Helical minibinder designs against a DNA-binding protein

The target was a DNA-binding protein, or possibly one domain of it. The site took in a largely nonpolar helix face near its N terminus, the adjoining strands and nearby loops. The binder was a 66-residue minibinder with two helices joined by a loop.

Target sequence: MTGPAEEPFIAAVKPLVDAMGGEMLPPDEAGLEDVVLSWEGADVVAVRLPQLADSLDHILAAMERRQGRPLADLDRRTKQEVVRALEARGAFAVRHGVETVASALGVSRFTVYNYLNREKGT

Starting binder sequence: SNEEEAEKLEIAIEALEQLRSKLIKQLEEKEKTGTSSPGQRAWRKRIIAMAGKRIERLKKEKAKLQ

Structure prediction before any mutation:
Amino acid sequence: MTGPAEEPFIAAVKPLVDAMGGEMLPPDEAGLEDVVLSWEGADVVAVRLPQLADSLDHILAAMERRQGRPLADLDRRTKQEVVRALEARGAFAVRHGVETVASALGVSRFTVYNYLNREKGT
Amino acid sequence: SNEEEAEKLEIAIEALEQLRSKLIKQLEEKEKTGTSSPGQRAWRKRIIAMAGKRIERLKKEKAKLQ
């Protein structure tokens, strides 16, 4: 997959895609709605937006696969990033969303509300 | 070296600019056709904003190496 220029290319994009629950895939596997990124005339990688499933559990399971470990085992900083990614995907508009996310992260509902209220400015 | 780091920053900036630009186009197309779910719309908007902020920071970092 990676050539010399492709490594910094992918490294720039991967943290954003991972934080938001998206997927990176080979460009020749890209579907119509995937975003294909190119460098110097060659396709490098495709980005797939997360599909909002019918249930919050599906969204959480996809997040765990992307993180490579249970959400409860993540450190505090990473848990905060996950909560922001879930907010962007509409997780907290789903019935019982706060309770479900808190359970998956192994934190209290109070902690989830703190993460949601925290400013993420740069 | 500063030249090697600057080249890596340039590559990173171009990747993020391309991602941001294509997501903006998708957002516009989806809104015109009414085919965007609220979650997908929120996802695109957030990535667009995050990429924009990172691009500006990387440009400042690259300028310091010049």

Nothing was measured in the lab: the structures were computed, and each effect was called from a model's assessment of the interface. Every mutant carried two swaps and was compared with the reference, meaning the best design up to that point, beginning with the starting binder.

1. With W43D and R46F, both in the second helix, predicted affinity fell below that of the reference. Binder Trp43 had lain against target Met20, Leu49 and Pro50 and hydrogen-bonded to the Met20 backbone. Asp43 kept only the packing on Met20, while Phe46 touched that residue just as Arg46 had. Replacing a broad ring with a small, charged group on a nonpolar patch was the likelier cause, although neither swap was tried alone.

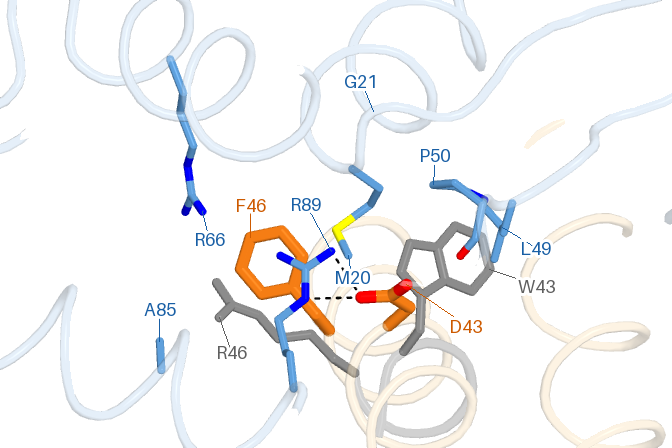
W43D and R46F near target Met20, Leu49 and Pro50, with old side chains in gray, new ones in orange and target residues in blue. These views use one predicted model apiece and draw its polar contacts as dashes; the text counts only contacts that most of the models share.

2. The predicted outcome of I11L with R57N was a loss of binding. In the first helix, binder Ile11 had fitted among target Ala5, Pro8, Phe9 and Trp39, but Leu11 reached only Pro8 and Trp39. Position 57, in the second helix, had no lasting contact before or after. Since leucine and isoleucine differ in branching rather than size, shape seemed to matter at this spot.

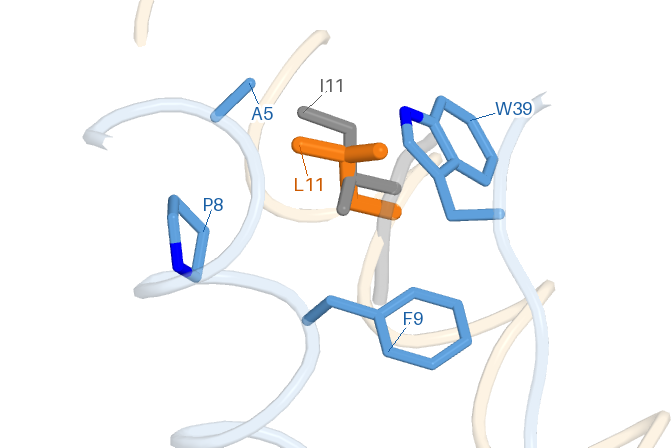
I11L beside target Ala5, Pro8, Phe9 and Trp39.

3. In simulations of the complex, the I11M and Q18M mutant was predicted to bind less favorably than the reference. Binder Met11, like leucine, missed target Ala5 and Phe9. Further along the first helix, Gln18 had rested on target Leu37 and hydrogen-bonded to the backbone of Ser38. Met18 touched both residues but had no amide with which to make that bond. Either loss could have contributed.

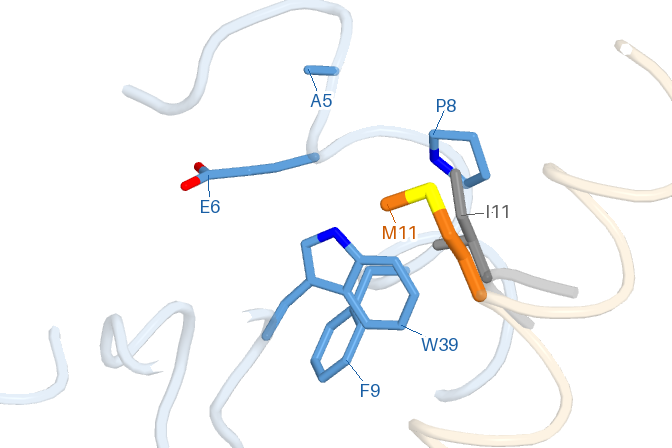
I11M with target Ala5, Pro8, Phe9 and Trp39.

4. In the A15V and R44M mutant, the binder's predicted hold on the target was weaker. Binder Ala15, in the first helix, had touched only target Phe9, and Val15 added Val13 and Leu37. In the second helix, Met44 met target Leu52 where Arg44 had met Leu49, and the whole binder shifted. The added contacts did not explain the decline, though valine's poor fit to helical geometry may have played a part.

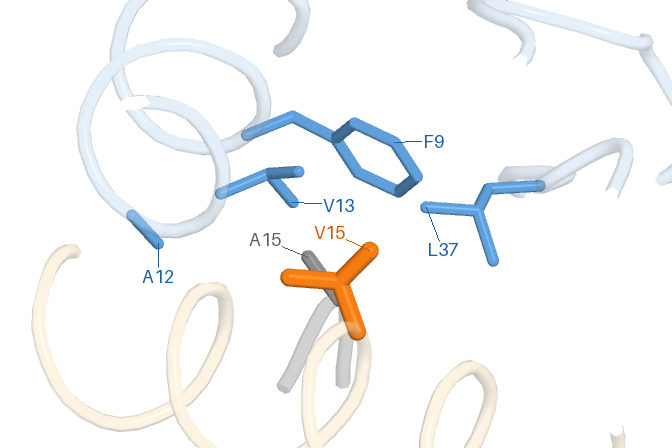
A15V among target Phe9, Ala12, Val13 and Leu37.

5. E14K with I47R produced tighter predicted binding, and both swaps were carried into the new reference. Binder Lys14, in the first helix, lay on target Trp39 as Glu14 had. In the second helix, Ile47 had touched target Leu16 and Met20, whereas Arg47 ran along Met20 and Leu49 and hydrogen-bonded to the Pro50 backbone. The binder repositioned: its Leu16 gained target Val13, its Leu19 gained Val35, and its Trp43 gained Leu52 while giving up packing on Met20. Binder Arg44 left target Leu49. Arginine plausibly suited a nonpolar surface ending in an exposed backbone carbonyl, but the extra positive charge on a binder facing an acidic region could also have helped.

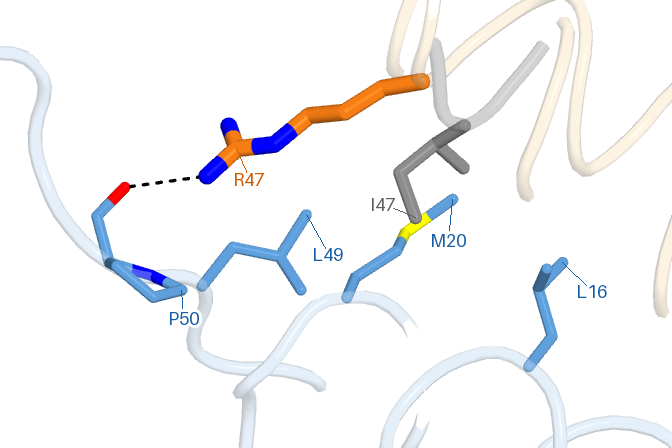
I47R with target Leu16, Met20, Leu49 and Pro50.

6. A15T with Q26F appeared to compromise computed binding severely. The model could not place this mutant reliably, so its contacts were unknown. In the reference, binder Ala15 had faced target Phe9, and Gln26, late in the first helix, had hydrogen-bonded to the Glu33 backbone. Threonine would put a polar, helix-disfavoring residue on a nonpolar face, and a phenylalanine side chain could not replace the glutamine's bond.

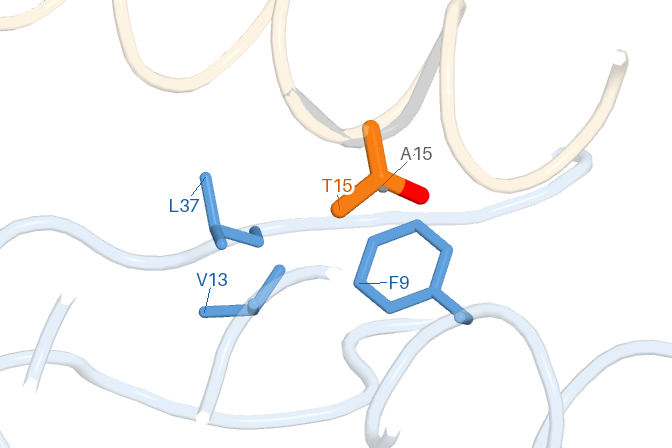
A15T laid onto the reference pose, near target Phe9, Val13 and Leu37.

7. Predicted affinity dropped sharply following Q18N and A51M. Binder Asn18 still touched target Leu37 but lost the bond to Ser38, presumably because its amide sat one carbon closer to the helix. In the second helix, Ala51 had only grazed target Leu16, while Met51 packed on Met20. Other contacts appeared, but binder Lys8, Ile11 and Leu16 lost target Pro8, Ala5 and Ala12, respectively, suggesting a poorer seat for the first helix.

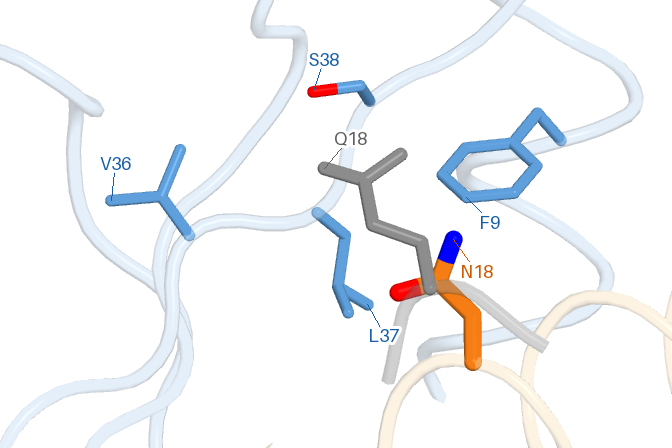
Q18N beside target Val36, Leu37 and Ser38.

8. The computed outcome of A15P with L19E was a large loss of binding, and no dependable arrangement of the complex emerged. Both first-helix positions had faced nonpolar target residues, with Ala15 on Phe9 and Leu19 on Val35 and Leu37. Proline tends to break a helix, and glutamate would bring a charge into a greasy patch. Either could have been enough.

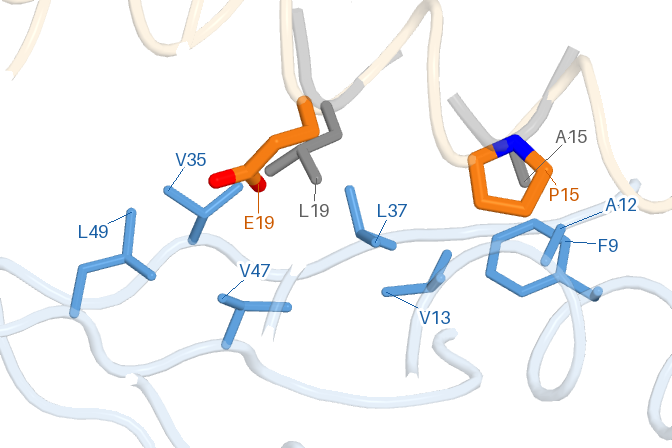
A15P and L19E laid onto the reference pose, near target Phe9, Val13, Val35 and Leu37.

9. The K30L and R47K mutant was predicted to bind less well than the reference. Binder Lys30, near the end of the first helix, had formed a salt bridge with target Glu33, and Leu30 made no persistent contact. Lys47 kept target Met20 but lost Leu49 and the bond to Pro50, and binder Arg54 came off target Pro15. A positive charge alone thus did not reproduce arginine's contacts, although the missing salt bridge might equally have explained the result.

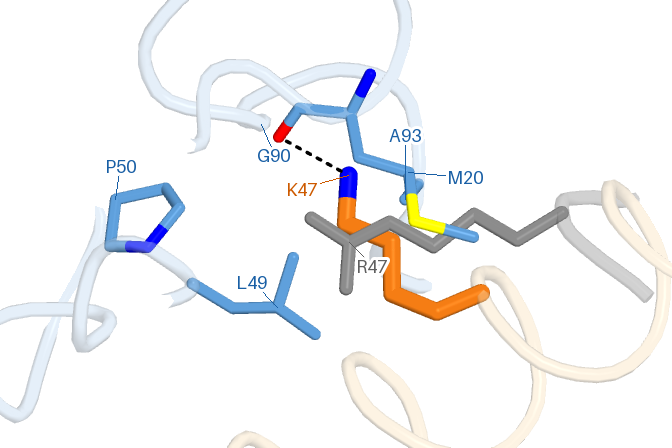
R47K with target Met20, Leu49 and Pro50.

10. With Q18I and Q40V, the binder's modelled grip was much weaker. Binder Ile18 lost the bond to target Ser38 and hardly reached it or Leu37. Early in the second helix, Gln40 had packed on target Ala93 and shared a backbone hydrogen bond with it, whereas Val40 lay against Leu52 and Asp54. Binder Arg44 gained a salt bridge to Asp54, but Leu19 left target Val35, and Gln26 and Lys30 both let go of Glu33. The new charge pair apparently could not offset the losses along the first helix.

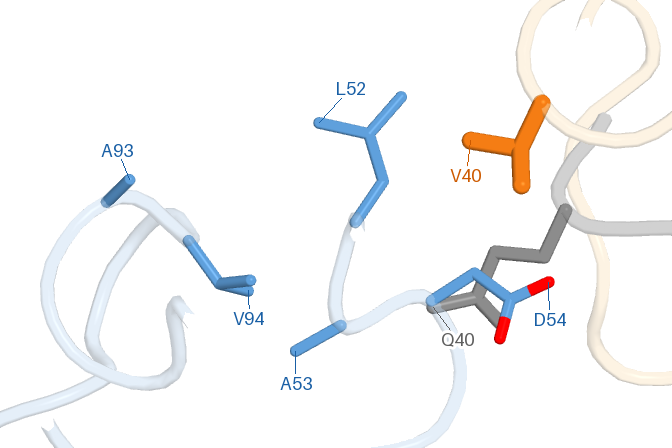
Q40V near target Leu52, Asp54 and Ala93.

11. Q18Y with M50K gave far weaker predicted binding. Binder Tyr18 packed on target Leu37 and Ser38 without the hydrogen bond, and Lys22 lost its own bond to the Val36 backbone. In the second helix, Met50 had covered target Leu16, Ala19 and Met20, but Lys50 kept only Leu16. The mutant probably suffered both from looser attachment to the strand and from a charge on the nonpolar helix face.

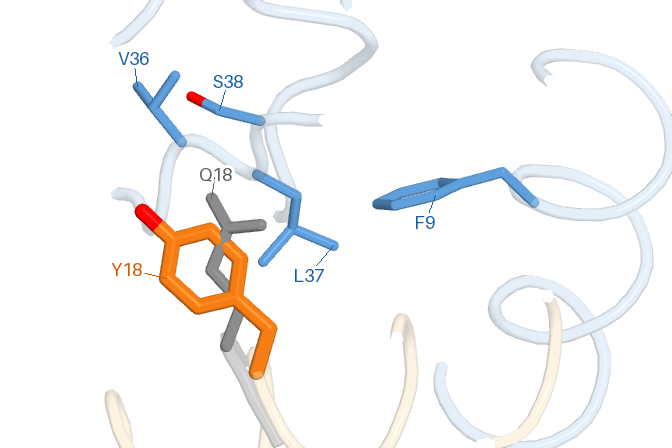
Q18Y beside target Val36, Leu37 and Ser38.

12. L16F with L19R appeared to impair modelled binding badly, leaving no trustworthy structure of the complex. Binder Leu16 had sat on target Ala12 and Val13, and Leu19 on Val35 and Leu37. Arginine, like glutamate earlier, would place a charge among nonpolar side chains. Phe16 might also have crowded the target helix, but its effect could not be separated.

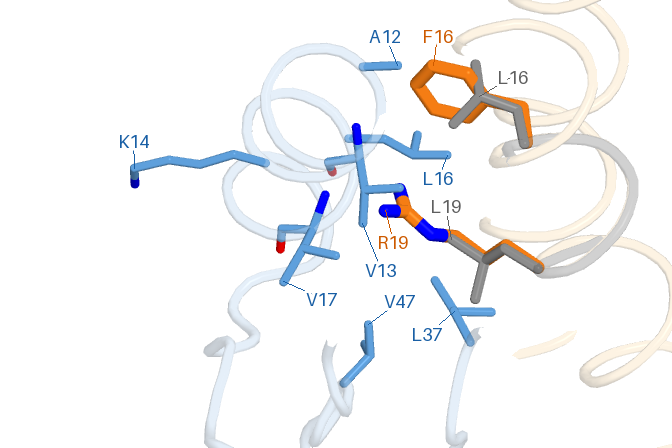
L16F and L19R laid onto the reference pose, near target Ala12, Val13, Leu16 and Leu37.

13. Computed affinity decreased greatly after L19A and S37K. Binder Ala19 kept target Leu37 but no longer reached Val35. In the binder's loop, Ser37 had hydrogen-bonded to the target Ala93 backbone, and Lys37 found no regular partner. Binder Gln18 added packing on target Ser38. Alanine probably left the nonpolar patch underfilled, though the lost loop bond may have mattered too.

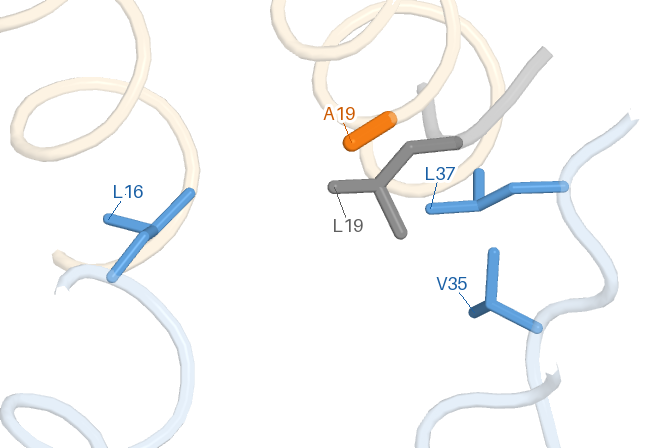
L19A with target Leu16, Val35 and Leu37.

14. The predicted outcome of A15F with R54P was no real change in binding, and the reference was retained. Binder Phe15 kept target Phe9 and added Met1, Ala5, Val13, Leu37, Trp39 and Val44. A few contacts formed elsewhere, including a salt bridge from binder Lys8 to target Glu7, but binder Ile11 lost Phe9 and Leu19 lost Leu37. In the second helix, Arg54 had packed on target Pro15 and Leu16, whereas Pro54 only brushed Leu16. Position 15 evidently had room for a ring, and any benefit may have been cancelled by displaced neighbors or the proline.

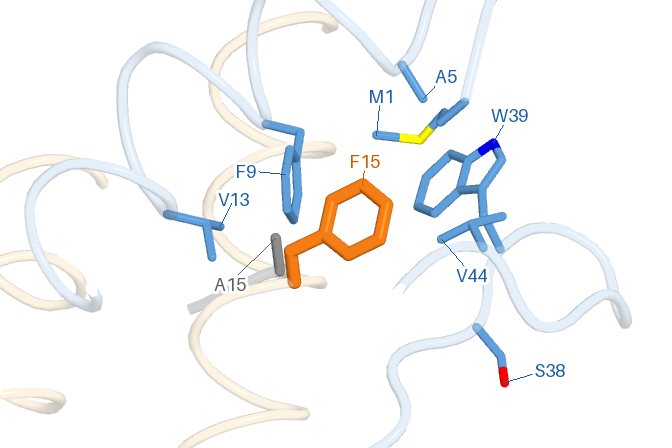
A15F among target Met1, Ala5, Phe9, Val13, Trp39 and Val44.

15. In simulations, the I11T and S37M mutant was predicted to bind far less favorably than the reference and could not be positioned with confidence. Threonine retained the branching of binder Ile11 but was smaller and polar, a likely mismatch for target Ala5, Pro8, Phe9 and Trp39. In the loop, methionine removed the serine that had bonded to target Ala93. Both mutants lacking binder Ser37 fared very poorly, but each also altered a nonpolar contact.

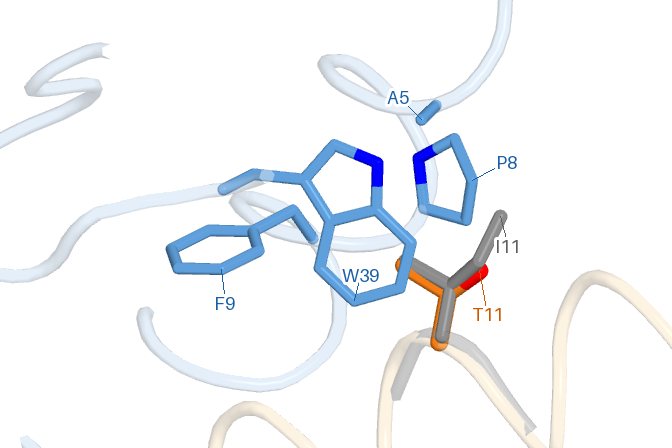
I11T laid onto the reference pose, near target Ala5, Pro8, Phe9 and Trp39.

16. In the K14R and L16Q mutant, the expected hold on the target was far weaker, again without a reliable placement. Binder Lys14 had lain on target Trp39, and arginine preserved its charge. Glutamine in place of binder Leu16 was the greater chemical change and so the stronger suspect, since it would set a polar amide against target Ala12 and Val13.

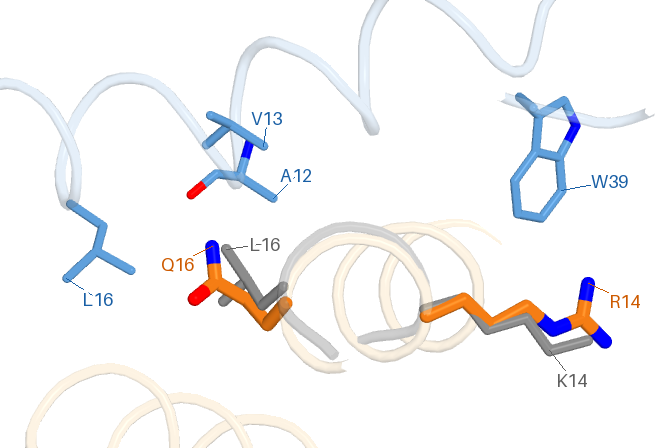
K14R and L16Q laid onto the reference pose, near target Ala12, Val13 and Trp39.

17. L19F with G39A produced tighter predicted binding, and this mutant became the reference. Binder Phe19 kept leucine's contacts with target Val35 and Leu37 and added Leu16, Val17, Met20 and Val47, spanning the space between the target's helix and strands. At the start of the second helix, Gly39 had skimmed target Ala93, and Ala39 skimmed Val94. Fuller packing by the ring was the likelier source of the gain, consistent with the poor showing of small or charged residues there, although alanine may also have steadied its helix.

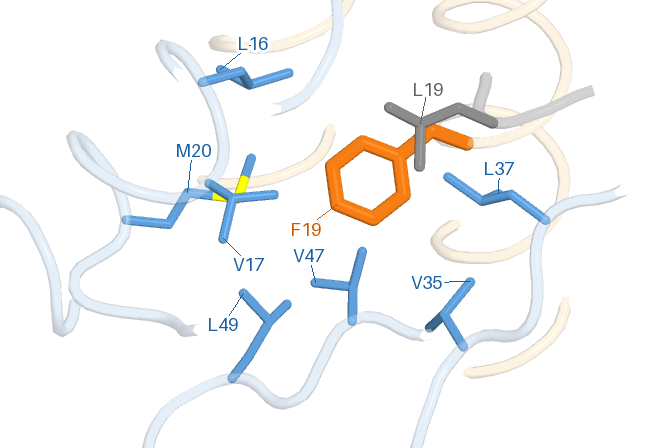
L19F among target Leu16, Val17, Met20, Val35, Leu37 and Val47.

The best design overall was mutant 17, which carried E14K, L19F, G39A and I47R. It was predicted to bind better than the starting binder, and its interface was modelled with confidence.

Final binder sequence: SNEEEAEKLEIAIKALEQFRSKLIKQLEEKEKTGTSSPAQRAWRKRRIAMAGKRIERLKKEKAKLQ

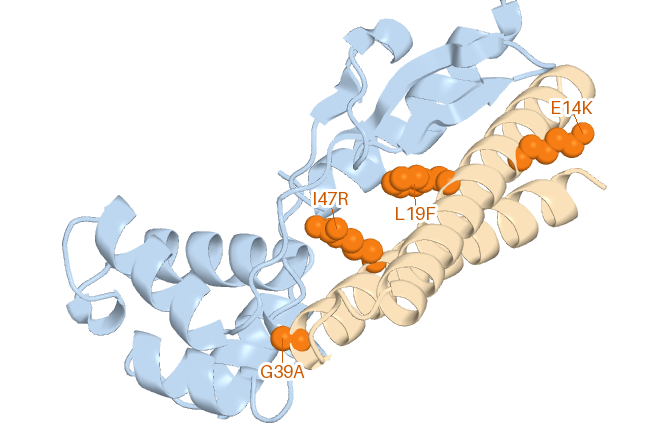
The final complex, with the target in pale blue, the binder in pale orange and side chains that differ from the start as orange spheres.

Because all swaps came in pairs, the preferences at single positions remained inferences. The predictions favored a nonpolar core on the binder's first helix: isoleucine at 11 against target Phe9 and Trp39, leucine at 16 on Ala12 and Val13, and a large aromatic residue at 19 between helix and strands. Position 15 accommodated alanine or, with no net gain, phenylalanine. On the second helix, the best design kept Trp43 on target Leu52 and Met50 on Leu16, Ala19 and Met20.

Around that core, the predictions favored long polar side chains able to reach the target's backbone: binder Gln18 to Ser38, Lys22 to Val36, Gln26 to Glu33 and Arg47 to Pro50, with Lys30 pairing with the Glu33 charge. They argued against losing the Gln18 bond, against polar or charged residues at 11, 16, 19, 43 and 50, against shrinking 19, and against valine, threonine or proline at 15.